Q: The target is a DUF4279 domain-containing protein from Cytophagales. Its site spans strands bearing tyrosines and charged residues, along with the neighbouring loops.

Target sequence: MPAAHSYVYFALQGHDFDPAEVTRRLGTEPTAAWRRGDKLRYNPSAKYACWQWQTRPAALLLDELVTQVVARFEDHAPAIVGLKQQFGLDSVLEIVLYVDVNDEAPAPALGHDLRTISFLYRTQTTTDVDIYRYDSREEE

Starting minibinder, 83 residues: MKTSKELIKRVNEKFPDVYLEKSPGKYDDDRILVRYKKNGKEIDNPVRREKLLEFLPKKVKKYILKEFGLKDEEEIVYLLYKD

Folding the sequences together gives this model.
């Protein structure tokens, strides 16, 4: 198995909002959240606020990771839309994909089923794929 | 004064097999393109701040710490992703 494992997250982002309100309205704890001005590990002062829920990195198929996120949030679509309208937020489904360029490694497959497409459309959520290429044959 | 532009310029001049370039993003999603050549292969990644230390070559990190007198590797990230 490569050392790096892919993951997926759903995030609400905006200039400034209280992530605790998102947690309360969705009834779901985030995996990470911060406010504008917060000191983060690699950012001495956040310019924007964020509320996100992330899968654990795993050697699963990407559609399985996406399904974990959609399954968690799809019943909350009206609340998500309401939060976005109230606080002027954007929502994103982010796929962080590690691609091993080793010829022996299988190529990843990525697609969205209609359940996922429905969730994205209902919540006006964009999707983004963040691809990191590495070679598992190289020493670090 | 230490700037991200000066840091990038110095690295690109020092390491012919490495190339860095700023790529602004929405919200706090600014990226640094990290390109390197090794064994005839070219690998490049537009890297978020949270992943920079994972993808920046070790020799480059050591150079930056010494050349810019930085206390630790987190300061590399602060400087590179600074406006």
């Amino acid at each position: 198995m490569p050392a790096a494992h892919s993951y997926v997250y759903f995030a609400l982002q905006g200039h400034d909002f209280d992530p605790a309100e998102v947690t309360r309205r969705l009834g779901t704890e985030p995996t990470a959240a911060w406010r504008r001005g917060d000191k983060l590990r690699y950012n001495p002062s956040a310019k924007y606020a964020c509320w996100q829920w992330q899968t654990r990195p795993a050697a699963l198929l990407l559609d399985e990771l996406v399904t974990q996120v959609v399954a968690r949030f799809e019943d909350h679509a009206p609340a998500i839309v309401g939060l976005k309208q109230q606080f002027g937020l954007d929502s994103v489904l982010e796929i962080v994909l590690y691609v091993d360029v080793n010829d022996e490694a299988p190529a990843p497959a990525l697609g969205h089923d209609l359940r996922t497409i429905s969730f994205l459309y209902r919540t006006q959520t964009t999707t983004d794929v963040d691809i990191y290429r590495y070679d598992s044959r190289e020493e670090e | 004064m230490k700037t991200s532009k000066e840091l990038i310029k110095r690295v690109n001049e020092k390491f012919p097999d490495v190339y860095l370039e700023k790529s602004p993003g929405k919200y706090d999603d600014d990226r640094i393109l990290v390109r390197y050549k090794k064994n005839g292969k070219e690998i490049d990644n537009p890297v978020r701040r949270e992943k920079l230390l994972e993808f920046l070559p070790k020799k480059v990190k050591k150079y930056i710490l010494k050349e810019f007198g930085l206390k630790d590797e987190e300061e590399i990230v602060y400087l590179l992703y600074k406006d």

What kind of evidence do we have?

A: Every structure and outcome here is a computed prediction, with no experimental measurement behind it.

Q: The first step is Y27H/D28Y/F55L. Binder Tyr27 touches target Gln13, Gly14, Tyr48 and Asp90; Asp28 hydrogen-bonds to the target backbone; Phe55 rests on target Tyr98 and Tyr132. Do these mutations weaken binding?

A: No, predicted binding looks unaffected, so the starting design stays. His27 only grazes target Thr126, while Tyr28 meets target Gln13 and Tyr48, perhaps standing in for the lost tyrosine. Leu55 keeps target Tyr132.

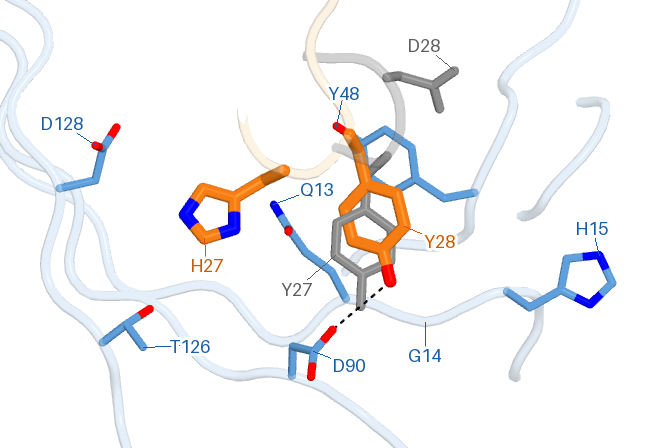
D28Y and Y27H near target Gln13, Tyr48 and Asp90, with old side chains gray, new ones orange and target residues blue. In every panel, a dashed line is a polar contact in that particular model; only those that persist from model to model count as bonds in the text.

Q: Binder Asp44 forms a salt bridge with target Arg133. Does D44V improve or worsen binding?

A: It improves predicted binding and is carried forward. Val44 hydrogen-bonds to that arginine through its backbone. Valine suits strands better than aspartate does, so removing the acid may help the local backbone settle.

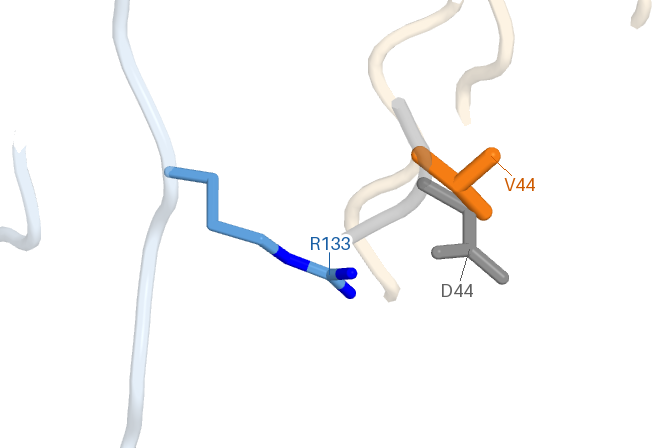
D44V beside target Arg133.

Q: Next is K38Q/K51H/Y78W. Binder Lys38 touches target Glu138, Lys51 meets target Tyr7, Tyr98 and Tyr132, and Tyr78 lies along the target's Arg41 to Pro44 loop. Is this a stronger binder than the best design so far?

A: Yes, it is predicted stronger, and all three are kept. Gln38 touches target Glu139, His51 hydrogen-bonds to target Tyr7 and Tyr132, and Trp78 covers target Lys39, Tyr42 and Pro44. Binder Asn39 also gains hydrogen bonds to the target's tail. The broader tryptophan ring may help, but no mutation is isolated.

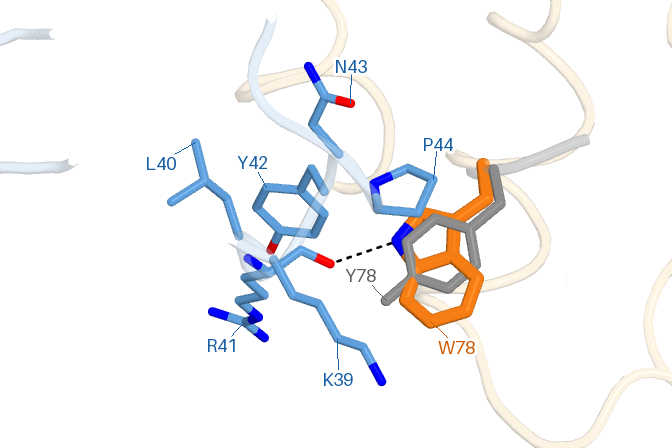
Y78W beside target Lys39, Arg41, Tyr42 and Pro44.

Q: Binder Glu54 hydrogen-bonds to target Tyr98, Phe55 lies against target Tyr98 and Tyr132, and Glu74 pairs with target Arg41. Does binding get worse or better with E54R/F55W/E74A?

A: Far worse, by prediction, so the set is dropped. Arg54 keeps the hydrogen bond and Trp55 extends to target Arg133 and Tyr134, but Ala74 loses the salt bridge. That loss, the added bulk or the charge reversal could each contribute.

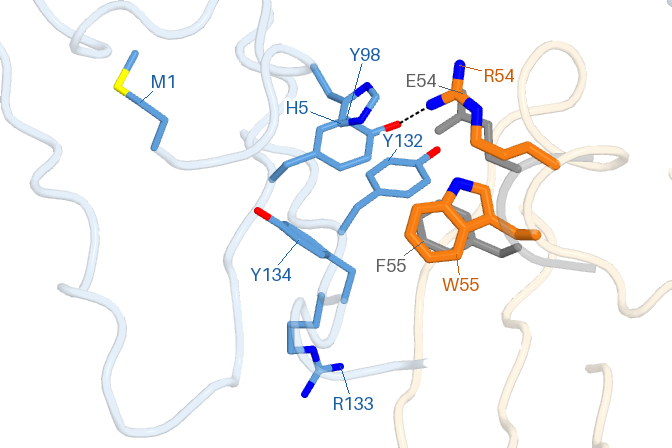
F55W and E54R near target Tyr98, Tyr132 and Tyr134.

Q: Binder Glu50 only brushes target Tyr42. Does E50H weaken binding?

A: No, modelled binding is about the same, and Glu50 stays. His50 sits against that tyrosine, but the closer contact brings no evident benefit.

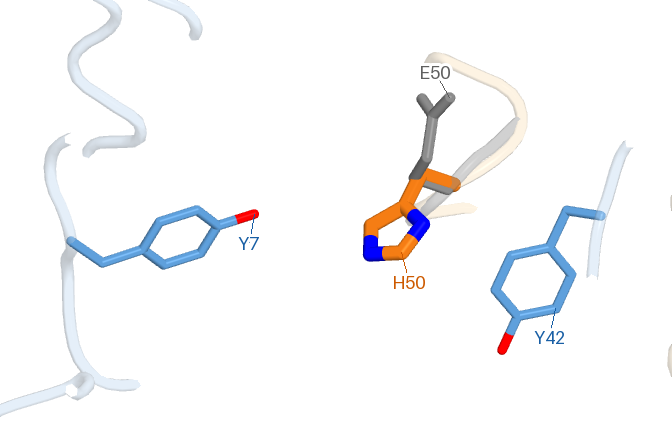
E50H near target Tyr7 and Tyr42.

Q: Binder His51, Glu54 and Phe55 together engage target Tyr7, Val96, Tyr98 and Tyr132. Does H51G/E54L/F55Y improve or worsen binding?

A: It greatly worsens predicted binding and is discarded. Gly51 and Leu54 make no lasting contact, and Tyr55 hardly reaches target Tyr98 and Tyr132. The loop seems to lose its hold on the aromatic patch, with glycine perhaps adding flexibility.

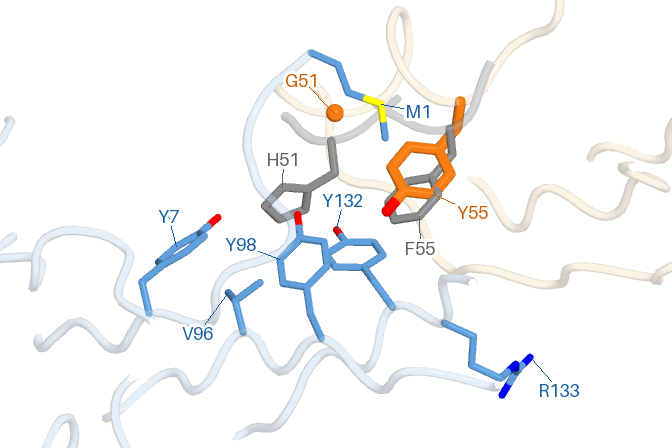
F55Y and H51G near target Tyr7, Tyr98 and Tyr132.

Q: Binder Leu53 leans on target Tyr42. Is the L53R variant stronger than the best design so far?

A: No, it is predicted weaker, so leucine stays. Arg53 still touches the tyrosine and even hydrogen-bonds to it, but places a positive charge near target Arg41. Repulsion probably outweighs the new bond.

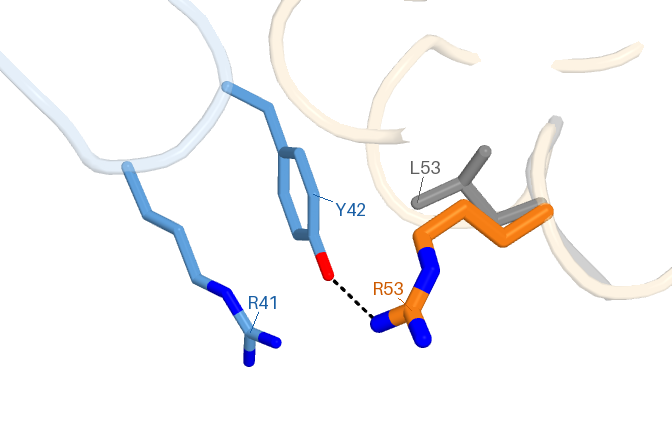
L53R beside target Arg41 and Tyr42.

Q: F55N alone replaces the binder ring lying on target Tyr98 and Tyr132. Does binding get worse or better?

A: Much worse, in the prediction, and Phe55 stays. Asn55 touches only target Tyr132. So does leucine in the neutral first step, which suggests that the problem is a small polar group on this aromatic surface, more than the missing contact itself.

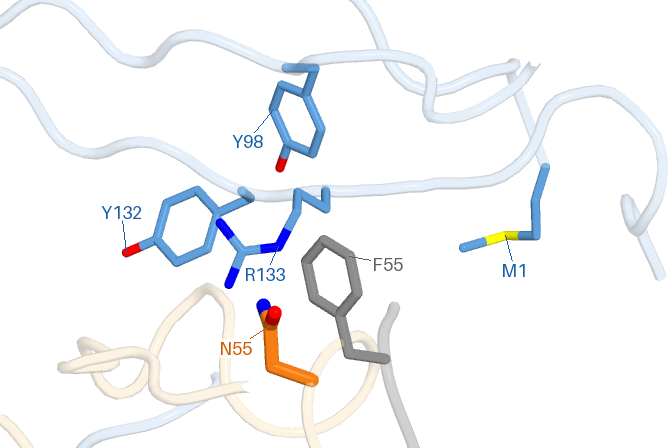
F55N near target Tyr98 and Tyr132.

Q: Back at binder Leu53, against target Tyr42, does L53M weaken binding?

A: No, computed binding looks unaffected, and Leu53 remains. Met53 preserves the contact and, unlike arginine, is uncharged, which may explain why it is tolerated.

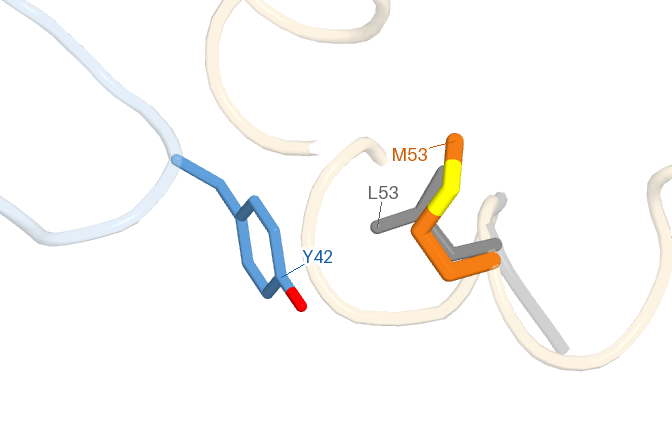
L53M beside target Tyr42.

Q: Binder Lys41 bonds to target Asp103 and the Val101 backbone, near target Arg137. Binder Arg49 rests on target Tyr42 and Asn43, and Glu50 grazes that tyrosine. Does K41E/R49T/E50I improve or worsen binding?

A: It sharply worsens predicted binding and is dropped. Glu41 loses both bonds, and Thr49 scarcely meets target Tyr42, though Ile50 settles against it. An acid near target Asp103 and a shorter side chain at binder position 49 are both plausible causes.

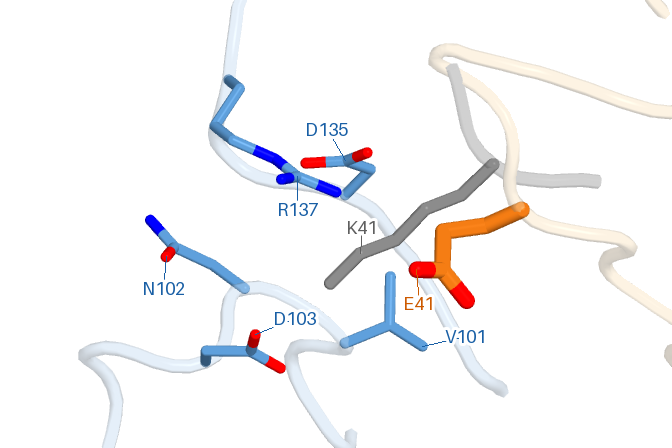
K41E near target Val101, Asp103 and Arg137.

Q: Binder Val11 has no stable target contact, Ile43 touches target Arg133, and Asn45 touches target Tyr132 and hydrogen-bonds to the Arg133 backbone. Is V11I/I43K/N45V stronger than the best design so far?

A: No, it is modelled as weaker and is not kept. The binder shifts on the target, Ile11 and Lys43 make no lasting contact, and Val45 keeps only target Tyr132. Losing the hold on target Arg133 may loosen this strand.

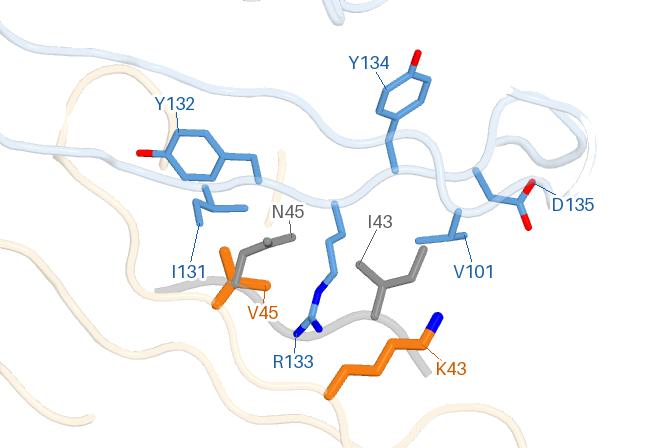
N45V and I43K near target Tyr132 and Arg133.

Q: Binder Asp29 has no regular partner on the target, while Pro46 brushes target Tyr132 and Val47 sits against it. Does binding get worse or better with D29N/P46K/V47A?

A: Better, according to the prediction, and all three carry forward. Asn29 just reaches target Gln13, and Lys46 and Ala47 only skim target Tyr132, so these contacts do not explain the gain. It may be indirect, since binder Tyr27 regains contact with target Gln13, Gly14 and Tyr48.

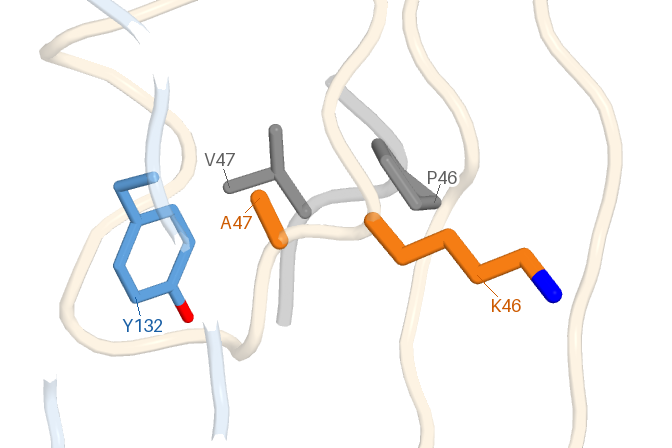
V47A and P46K beside target Tyr132.

Q: Binder Asp28 hydrogen-bonds to target Asn43 and the Lys47 and Tyr48 backbone, Lys41 pairs with target Asp103, and Glu42 has no stable contact. Does D28E/K41R/E42M weaken binding?

A: Yes, it is predicted to, and the set is dropped. Glu28 loses the bond to the target's Tyr48 backbone, Arg41 keeps lysine's partners, and Met42 grazes target Arg133. These modest changes leave the cause unclear.

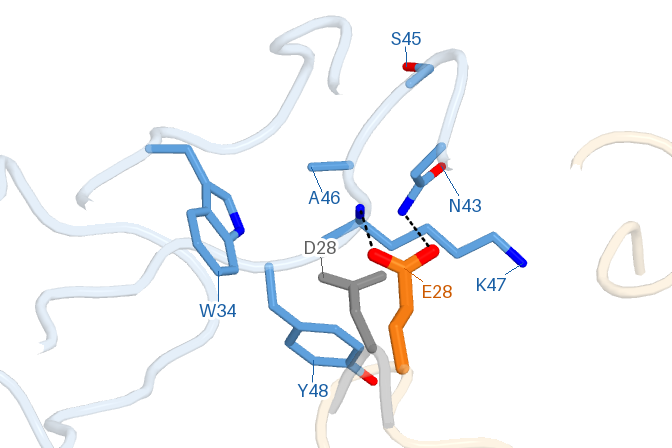
D28E near target Asn43, Lys47 and Tyr48.

Q: S23E/D28E/H51K changes that same aspartate, along with binder Ser23, which lacks a lasting contact, and His51, now touching target Tyr7, Tyr98 and Tyr132. Does it improve or worsen binding?

A: Neither; the prediction looks neutral, and nothing is adopted. Glu23 finds no partner, Glu28 again loses a backbone bond, and Lys51 matches histidine's contacts. This suggests that either residue serves at binder position 51, and that D28E alone may not explain the previous decline.

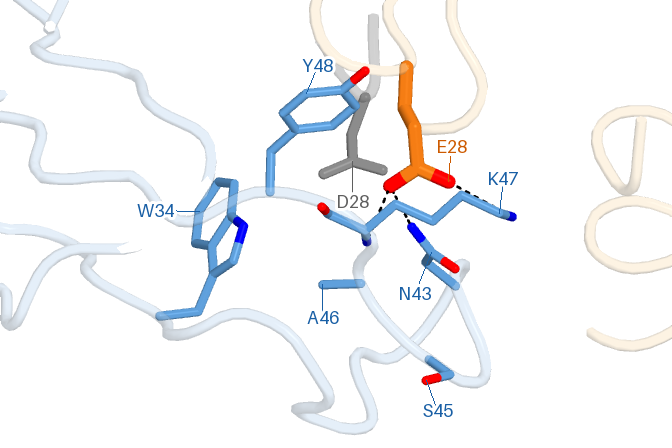
D28E beside target Asn43, Ala46, Lys47 and Tyr48.

Q: Binder Val44 now only skims target Arg133. Is the V44A variant stronger than the best design so far?

A: No, it is predicted equivalent, so Val44 stays. Ala44 makes the same faint contact. The earlier gain therefore probably owes more to removing aspartate than to anything special about valine.

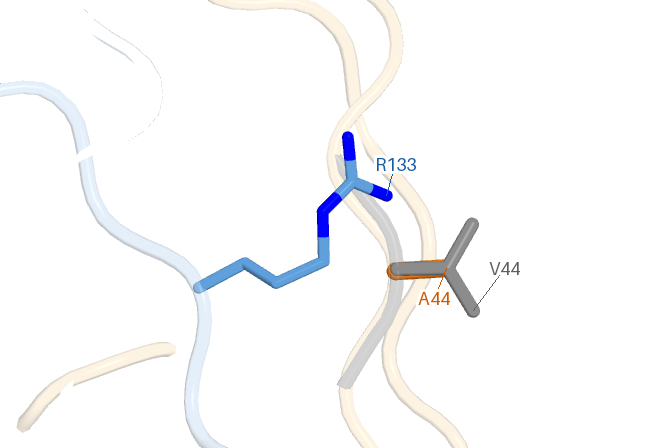
V44A beside target Arg133.

Q: Binder Glu54 bonds to target Tyr98, Phe55 covers target Tyr98 and Tyr132, and Glu74 meets target Arg41 and Tyr42. Does binding get worse or better with E54T/F55Y/E74D?

A: It is expected to be far worse, and the set is discarded. Thr54 and Tyr55 both touch target Met1 and lose target Tyr98. Asp74 keeps its salt bridge but loses target Tyr42. Poorer coverage of these tyrosines may be responsible, though the mutations cannot be separated.

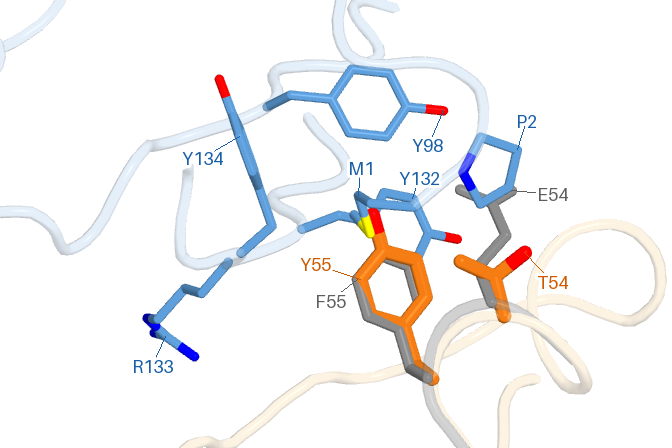
F55Y and E54T near target Met1, Tyr98 and Tyr132.

Q: Which design is best overall?

A: The one carrying D29N/K38Q/D44V/P46K/V47A/K51H/Y78W. It is predicted to bind far better than the start, with a confidently modelled interface.

Final sequence: MKTSKELIKRVNEKFPDVYLEKSPGKYDNDRILVRYKQNGKEIVNKARREHLLEFLPKKVKKYILKEFGLKDEEEIVWLLYKD

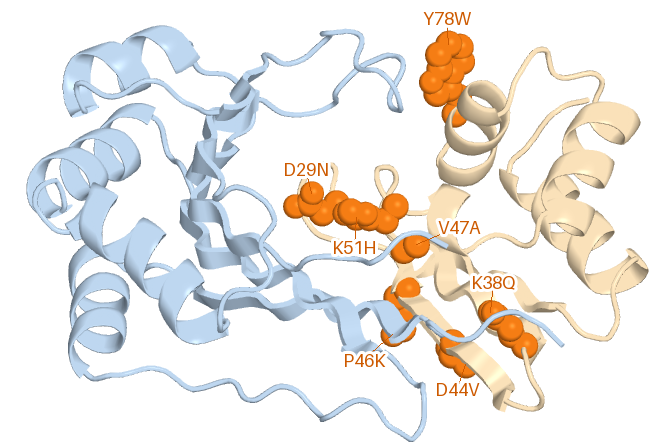
The final complex, with the target pale blue, the binder pale orange and side chains that differ from the start as orange spheres.

Q: What does this target want from a binder?

A: The predictions favor hydrophobic cover for its tyrosines: binder Phe55 against target Tyr98 and Tyr132, and leucine or methionine at binder position 53 against target Tyr42, joined by binder Val77 and Trp78. Histidine or lysine at binder position 51 supplies hydrogen bonds to target Tyr7 and Tyr98, and position 44 does better with valine or alanine than with aspartate.

Around that core, the favored design pairs binder Lys41 with target Asp103 and binder Glu74 with target Arg41, while binder Asn45 and Glu54 hydrogen-bond to the target's Arg133 backbone and Tyr98 respectively. Support for these comes only from combined mutations. Binder Tyr27 and Asp28 hold the region around target Tyr48, and binder Arg31 and Arg48, never varied, meet target Asp128 and Asp130.

The predictions argue against a small polar residue at binder position 55 and a positive charge at 53, near target Arg41. Tyrosine and tryptophan at 55 also deserve caution, since every combination containing either is predicted to bind far worse.